# Designing a minibinder for a Sphingomonas cupin

The target is a cupin domain-containing protein from Sphingomonas.

Target sequence: MTVEEGRHDLFVLTGGLRLDGRDLATGAYVAMDGGSDLTAGEAGATLFHFRKRHAGPASRTIVNPGNRVWRTGIIPGVRRCDLRVSDHEVALVTFDPATRIRPHRHHRGEEIYVLAGALHGAPMRLGPGEWHRLDPHAIHAPRAMEATMILLLTGHLSSEGFGARSTHPPTPRDPDPL

Starting binder: MTKRVYAIFIDEDGKVTVREFPRNGSYTFTTRDTPGITRLILARDDETTTQVVTFNENEPPLLR

Backbone model:
């Protein structure tokens, strides 16, 4: 698999990945600038992959599961592992059972992929393998009933289109995307 | 022309289905409820892509 030039976030959801002669196991994260060839391991690979345009020197930063650094999140019961802190952010976030976060929005967009457990109020229930993208105007109040882990991307979407269209959605009568 | 969001579903036989969405809005996707899908790409016109992709050692090159 070839990825084009840009700023990339790669997360190994299942199986293994070979990048630049390295073997990356399930749960590995790569922050990558520039293009590359990606090879699945013997058992195959499933990746979560984000790309945006970016000009700059090639770079690679790898966070393996054993190298994750956890800190307290915004409230008790939330922990956070920062994977990228640059022009946009990528993190792993864990929720203890019965953890709730107050209603809020992300000005420059948000994407959530559920790795384990389930997240409610985001704005609907998301189980493992489900992924949701919020526009910059969406308000949500995530809560976990069981132990939950997510991959979280924030500030990675352009706000230009959303900010310029700060009107009501054309629906509730628009067809829901599936 | 109006910028759009495209969801591109590619199954294990290489069959492509595309759904188009307004640029404004929030969307939920799952590989769990789409059996036979090996690649799901959320493309936002010329700006960003997010994808979930399954591939093997001998998988064909990415679509251009």
């Amino acid at each position: 698999m070839t990825v084009e030039e840009g700023r990339h976030d790669l997360f190994v959801l299942t199986g293994g990945l070979r990048l630049d002669g390295r073997d990356l196991a399930t749960g590995a994260y790569v922050a990558m600038d520039g293009g590359s060839d990606l090879t699945a391991g013997e058992a195959g690979a499933t990746l979560f992959h984000f790309r945006k345009r970016h000009a700059g020197p090639a770079s690679r930063t790898i966070v393996n599961p054993g190298n994750r650094v956890w800190r307290t999140g915004i409230i008790p019961g939330v922990r956070r592992c920062d994977l990228r802190v640059s022009d946009h952010e990528v993190a792993l976030v864990t929720f203890d059972p019965a953890t709730r976060i107050r209603p809020h929005r992300h000005h420059r967009g948000e994407e959530i992929y559920v790795l384990a457990g389930a997240l409610h109020g985001a704005p609907m229930r998301l189980g493992p393998g489900e992924w949701h993208r919020l526009d910059p105007h969406a308000i949500h109040a995530p809560r976990a009933m069981e132990a939950t882990m997510i991959l979280l991307l924030t500030g990675h979407l352009s706000s230009e289109g959303f900010g310029a269209r700060s009107t009501h959605p054309p629906t509730p009568r628009d067809p829901d995307p599936l | 022309m109006t910028k759009r969001v495209y969801a591109i579903f590619i199954d294990e036989d290489g069959k492509v289905t595309v759904r188009e969405f307004p640029r404004n809005g929030s969307y939920t996707f799952t590989t769990r409820d789409t059996p036979g899908i090996t690649r799901l790409i959320l493309a936002r016109d010329d700006e960003t892509t997010t994808q979930v992709v399954t591939f093997n050692e001998n998988e064909p090159p990415l679509l251009r």

All structures and binding outcomes here are computed predictions, and none was measured in an assay.

## 1. F29H+L42R

Can polar side chains replace binder Phe29 and Leu42, which both rest against target Trp131, with Leu42 also reaching target Arg133? The pair scores below the starting design, which remains the baseline. His29 only grazes the target, the backbone hydrogen bond with Trp131 is gone, and Arg42 finds no lasting partner. The tryptophan probably favors nonpolar neighbors.

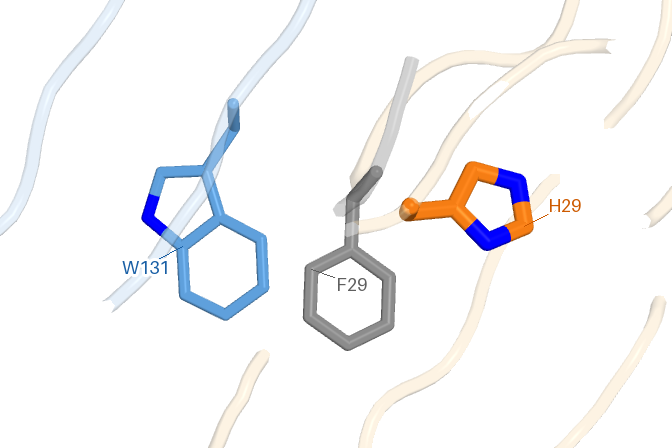
F29H beside target Trp131, with the old side chain gray, the new one orange and target residues blue. Here and below, any dashes link polar atoms that lie close in one sampled model; the text goes by what most predictions agree on, which may be fewer bonds.

## 2. F9K+F29M

What if binder Phe29, on target Trp131, becomes methionine, while Phe9, which has no steady target contact, becomes lysine? The predicted effect is strongly negative, and no reliable bound structure emerges. A charge in the binder's first strand might disturb its fold, but either edit could be responsible.

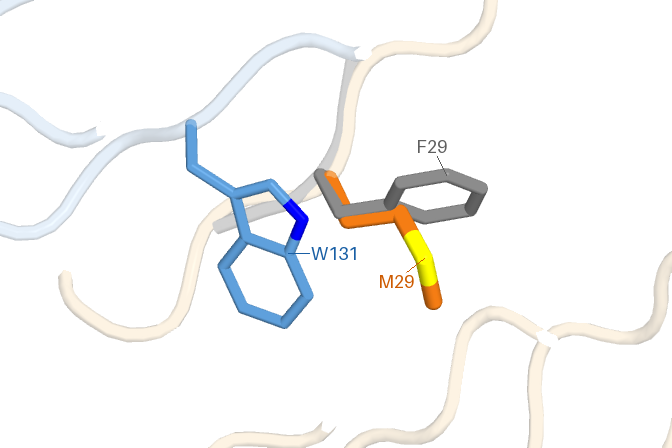
F29M near target Trp131.

## 3. Y27R+F55Y

Binder Tyr27 makes backbone bonds to target His132 and Arg133, while Phe55 nestles among target Met1, Leu38, Thr39, Ala40, Ala45 and Leu47. How do arginine and tyrosine fare there? They are predicted to weaken binding. Arg27 keeps the backbone bonds, but Tyr55 loses its packing against Leu38, Thr39, Ala40 and Ala45. Its hydroxyl may fit poorly in this largely nonpolar pocket.

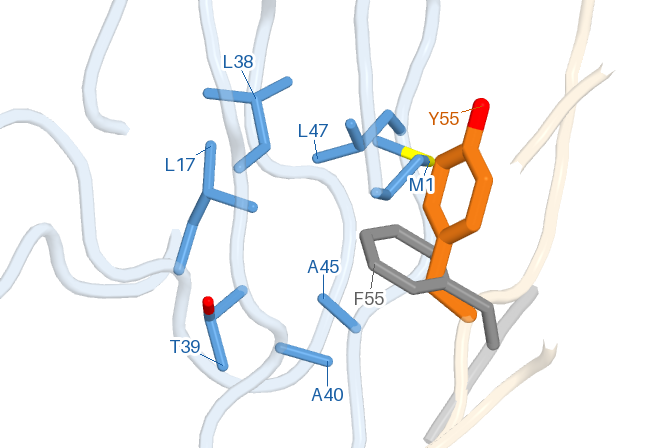
F55Y among target Met1, Leu17, Leu38, Thr39, Ala40, Ala45 and Leu47.

## 4. E47D+P61L

Binder Glu47 only brushes target Arg51, Lys52, Arg53 and Ser158, and Pro61 has no steady contact. What do a shorter acid and a leucine bring? This step is predicted to boost binding greatly and becomes the baseline.

Asp47 forms a salt bridge with target Arg51. Leu61 lies against target Leu38 and pairs with its backbone, while binder Leu62 and Leu63 gain contacts with target Asp37 and Leu10. Unlike proline, leucine has a backbone NH to donate, which plausibly lets the tail bind as a strand. The two edits share the credit.

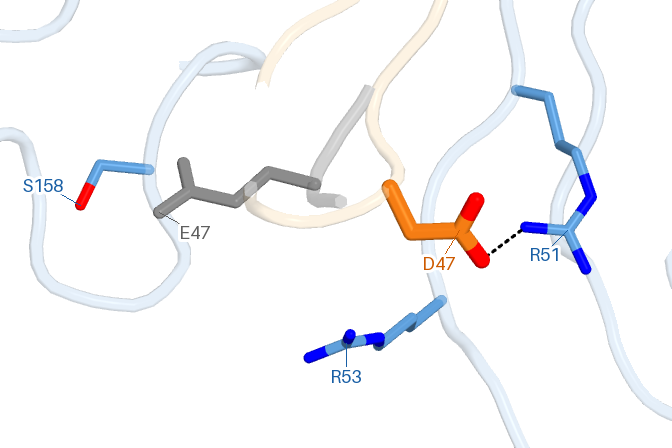
E47D with target Arg51, Arg53 and Ser158.

## 5. R44Y+T48I

What happens with more hydrophobic residues at binder Arg44, which contacts target Leu157 and Phe162, and Thr48, which sits against target Phe50? The design scores above the baseline and replaces it. Tyr44 stays against Leu157, and Ile48 reaches both Phe50 and target Lys52. Burying more nonpolar surface may help, as may removing a positive charge near target Arg133.

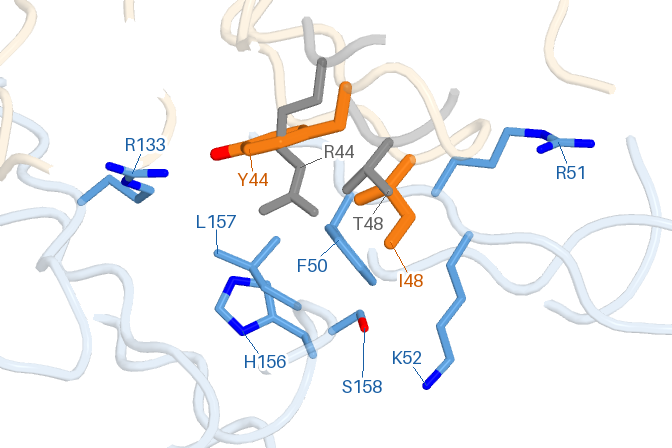
T48I and R44Y with target Phe50, Lys52, Arg133, Leu157 and their neighbors.

## 6. Y27T+N56R

Binder Tyr27 now leans on target Arg133 as well as making its backbone bonds, while Asn56 skims target Ala40 and Gly44. Will threonine and arginine serve? The pair is predicted to be harmful. Thr27 preserves the backbone bonds but loses the side-chain contact, and Arg56 stays peripheral. The missing ring may account for the cost.

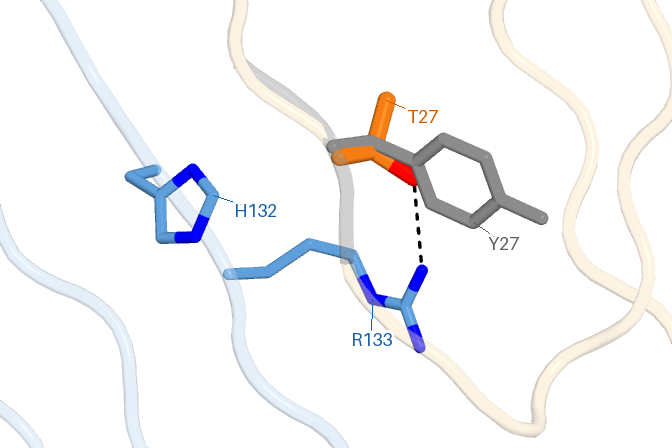
Y27T beside target His132 and Arg133.

## 7. T49S+E57K

Binder Thr49 pairs with the backbone of target Arg51, and Glu57 hovers near the target loop around Glu42. What follows from trimming one and reversing the other's charge? The edits are predicted to diminish binding. Ser49 keeps its pairing and Lys57 touches Glu42, while binder Phe55 loses target Leu38. The contacts offer no clear explanation.

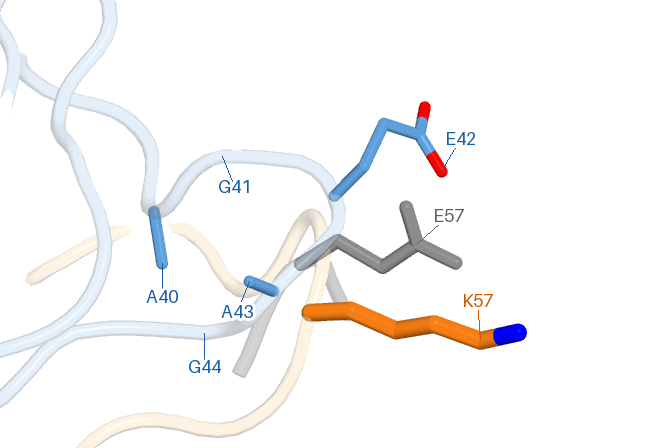
E57K by the target stretch from Ala40 to Gly44.

## 8. F9L+T17L

In the current baseline, binder Phe9 and Thr17 both touch Leu178 at the target's tail end. What would two leucines do? The result scores far below the baseline. Neither holds a steady target contact. Both steps that replace Phe9 fare very poorly, so its ring may support the binder's fold, although it is never changed alone.

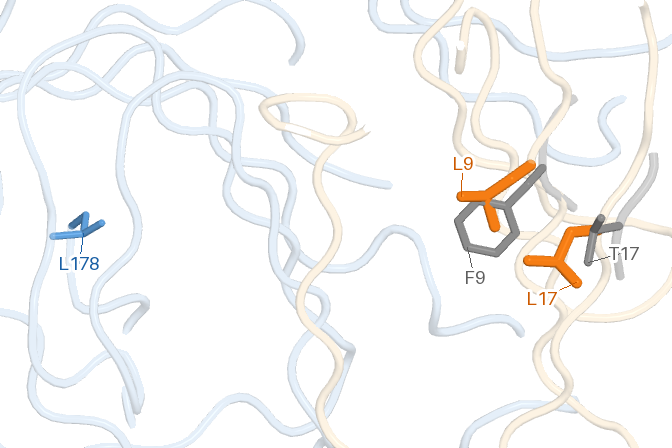
F9L and T17L near target Leu178.

## 9. F29I+F55L

Do the rings matter at binder Phe29, on target Trp131, and Phe55, among target Leu17, Leu38, Thr39, Ala40 and Ala45? Substituting isoleucine and leucine is predicted to weaken binding sharply. Ile29 still meets Trp131, but Leu55 packs only against Ala40, and binder Asp47 loses its salt bridge. Smaller side chains may fill these sites less well, though the share of each is unknown.

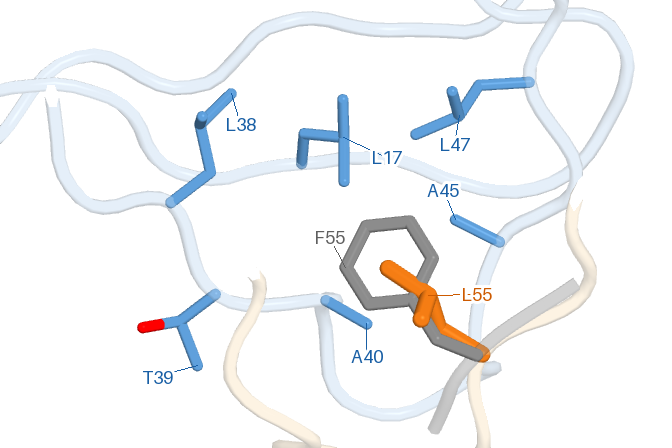
F55L among target Leu17, Leu38, Thr39, Ala40, Ala45 and Leu47.

## 10. T30K+L40I

Binder Thr30 lies against target Glu130, and Leu40 against target Trp131. How do lysine and isoleucine compare? The predicted effect is positive, and both edits enter the baseline.

Each new residue keeps its predecessor's partner. The notable gain is at binder Thr31, which now hydrogen-bonds to target Tyr113 and pairs with the backbone of target Gly129. Lysine could complement the acidic Glu130, but no salt bridge appears, so better seating of the neighboring loop may matter more.

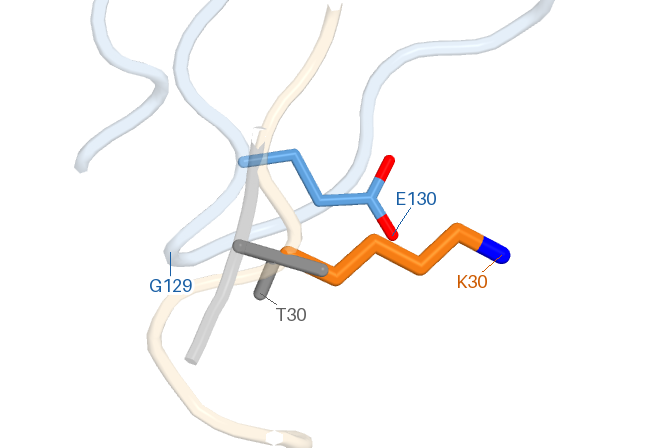
T30K beside target Gly129 and Glu130.

## 11. K30N+T49S

Is the charge needed at binder Lys30, beside target Glu130, or the methyl group at Thr49, paired with target Arg51? Asparagine and serine are predicted to be harmless, and the baseline stays. Both contacts persist. This suggests that the charge is dispensable and that position 49 works mainly through its backbone.

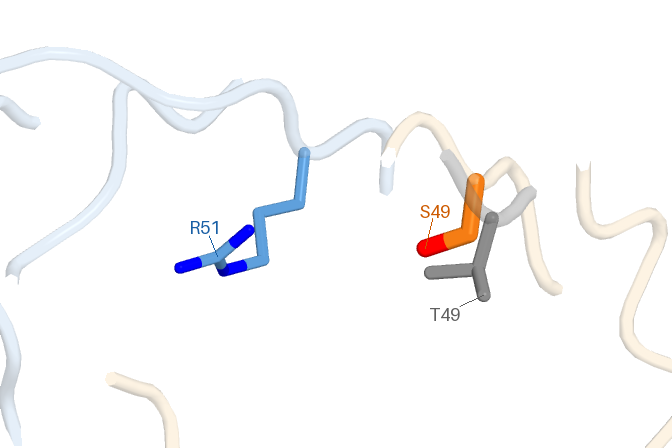
T49S beside target Arg51.

## 12. Q51E+P60T

Binder Gln51 hydrogen-bonds to and rests against target His49, while Pro60 makes only glancing contact with target Leu38 and Thr39. What changes with glutamate and threonine? The design scores level with the baseline and is not kept. Glu51, nearly glutamine's shape, preserves the His49 contacts. Thr60 touches target Asp37 and bonds to Thr39, but binder Thr54 loses its bond to target Thr46, so gains and losses may cancel.

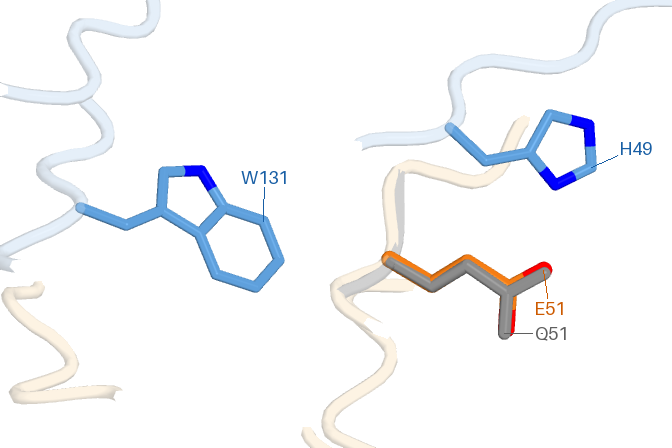
Q51E with target His49 and Trp131.

## 13. D46T+T50H

Binder Asp46 lightly touches target Arg53. Thr50 sits among target Phe48, Glu111 and Trp131, hydrogen-bonding to Glu111. Can threonine and histidine take their respective places? The pair is predicted to be very harmful.

Thr46 has no steady partner, while His50 keeps the old contacts and adds target Phe50. These contacts do not explain so large a drop. Histidine may crowd the site, or Asp46 may help shape the binder's loop.

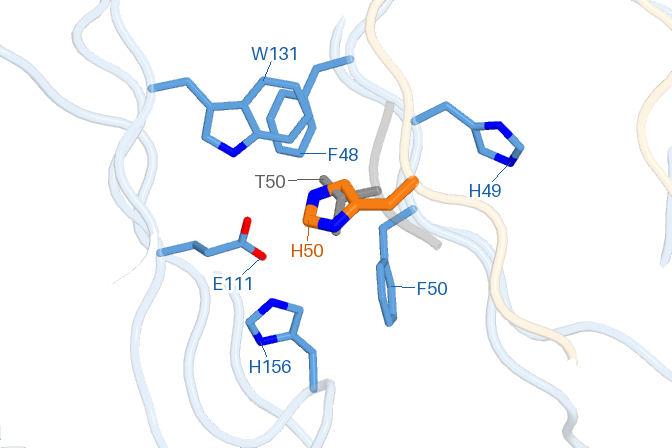
T50H among target Phe48, Phe50, Glu111, Trp131 and their neighbors.

## 14. F55L+E57K

What if leucine replaces binder Phe55, in its pocket by target Ala40, while lysine replaces Glu57, which touches target Glu42? Predicted binding is about unchanged, so the baseline stands.

Leu55 again loses most of the pocket, but Lys57 forms a salt bridge with Glu42, and binder Asn58 and Glu59 gain backbone bonds to Ala40. These may compensate. The result also casts suspicion on F29I in step 9, although the baseline has changed since then.

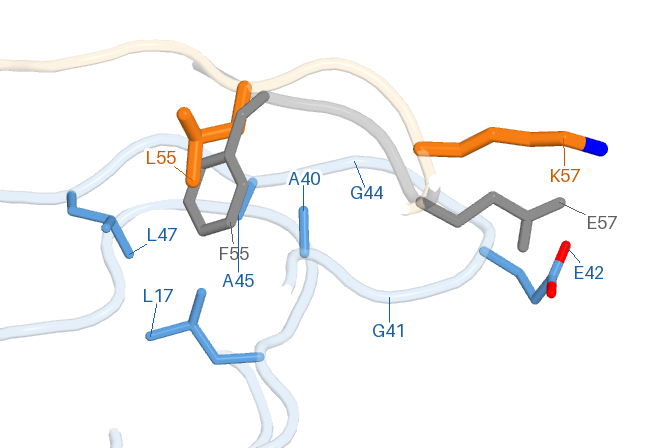
F55L and E57K with target Leu17, Ala40, Glu42, Ala45 and their neighbors.

## 15. A43L+N58D

Neither binder Ala43 nor Asn58 steadily contacts the target. Do leucine and aspartate make a difference? The predicted effect is neutral, and the edits are left behind. Neither new residue engages the target, which likely explains the tolerance.

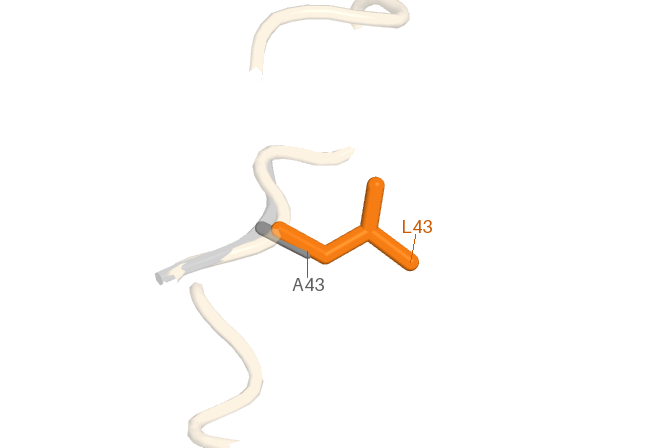
A43L, with no target residue close enough to draw.

## 16. F29L+T31N

Binder Phe29 lies on target Trp131, and Thr31 touches that ring while bonding to target Tyr113 and Gly129. Can leucine and asparagine do the same jobs? The pair scores below the baseline. Leu29 retains its contacts, but Asn31 loses them all, and binder Arg32 comes away from target Pro128 and Gly129. Threonine's compact combination of hydroxyl and methyl probably suits this spot, though the loss of the Phe29 ring may also count.

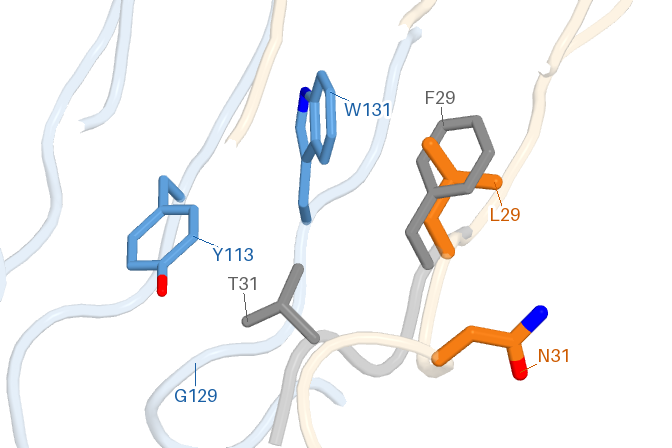
F29L and T31N with target Tyr113, Gly129 and Trp131.

## What this target wants

The best design comes from step 10 and carries T30K+L40I+R44Y+E47D+T48I+P61L. It scores far above the start, with a confidently predicted interface.

Final binder: MTKRVYAIFIDEDGKVTVREFPRNGSYTFKTRDTPGITRIILAYDDDITTQVVTFNENEPLLLR

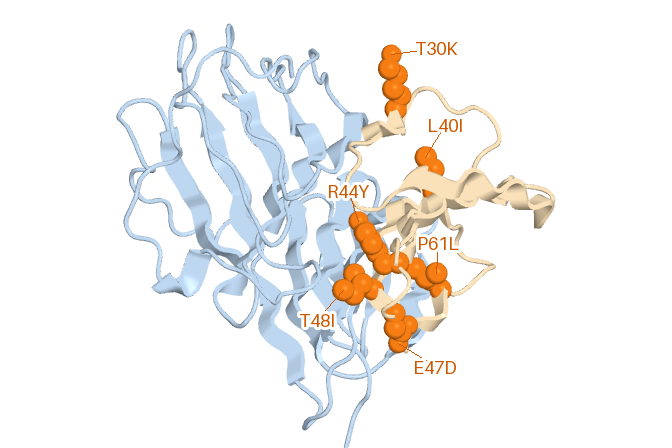
The final complex, with the target pale blue, the binder pale orange and side chains that differ from the start as orange spheres.

The predictions favor a binder that pairs backbones with the target along three stretches: binder residues 27–31 with target Gly129 to Arg133, residues 49–55 with target Ala45 to Arg51, and residues 61–63 with target Ser36 to Leu38.

Around target Trp131, they favor nonpolar binder residues, namely Phe29, Ile40, Leu42 and Val52. Small hydroxyl-bearing side chains suit the edges, with binder Thr31 bonding to target Tyr113 and Thr50 to target Glu111. Elsewhere, they favor binder Asp47 facing target Arg51, Ile48 against target Phe50, Tyr44 against target Leu157, and Leu61 against target Leu38. Binder Phe55 fills its pocket best, although leucine is tolerated alongside Lys57. Binder positions 30, 43, 49, 51, 58 and 60 appear more forgiving.

Because the edits came in pairs, the cautions are provisional. The predictions argue against replacing binder Phe9, Tyr27, Phe29 or Thr31, and against a charge at 42, tyrosine at 55, proline at 61, or histidine at 50 combined with the loss of Asp46.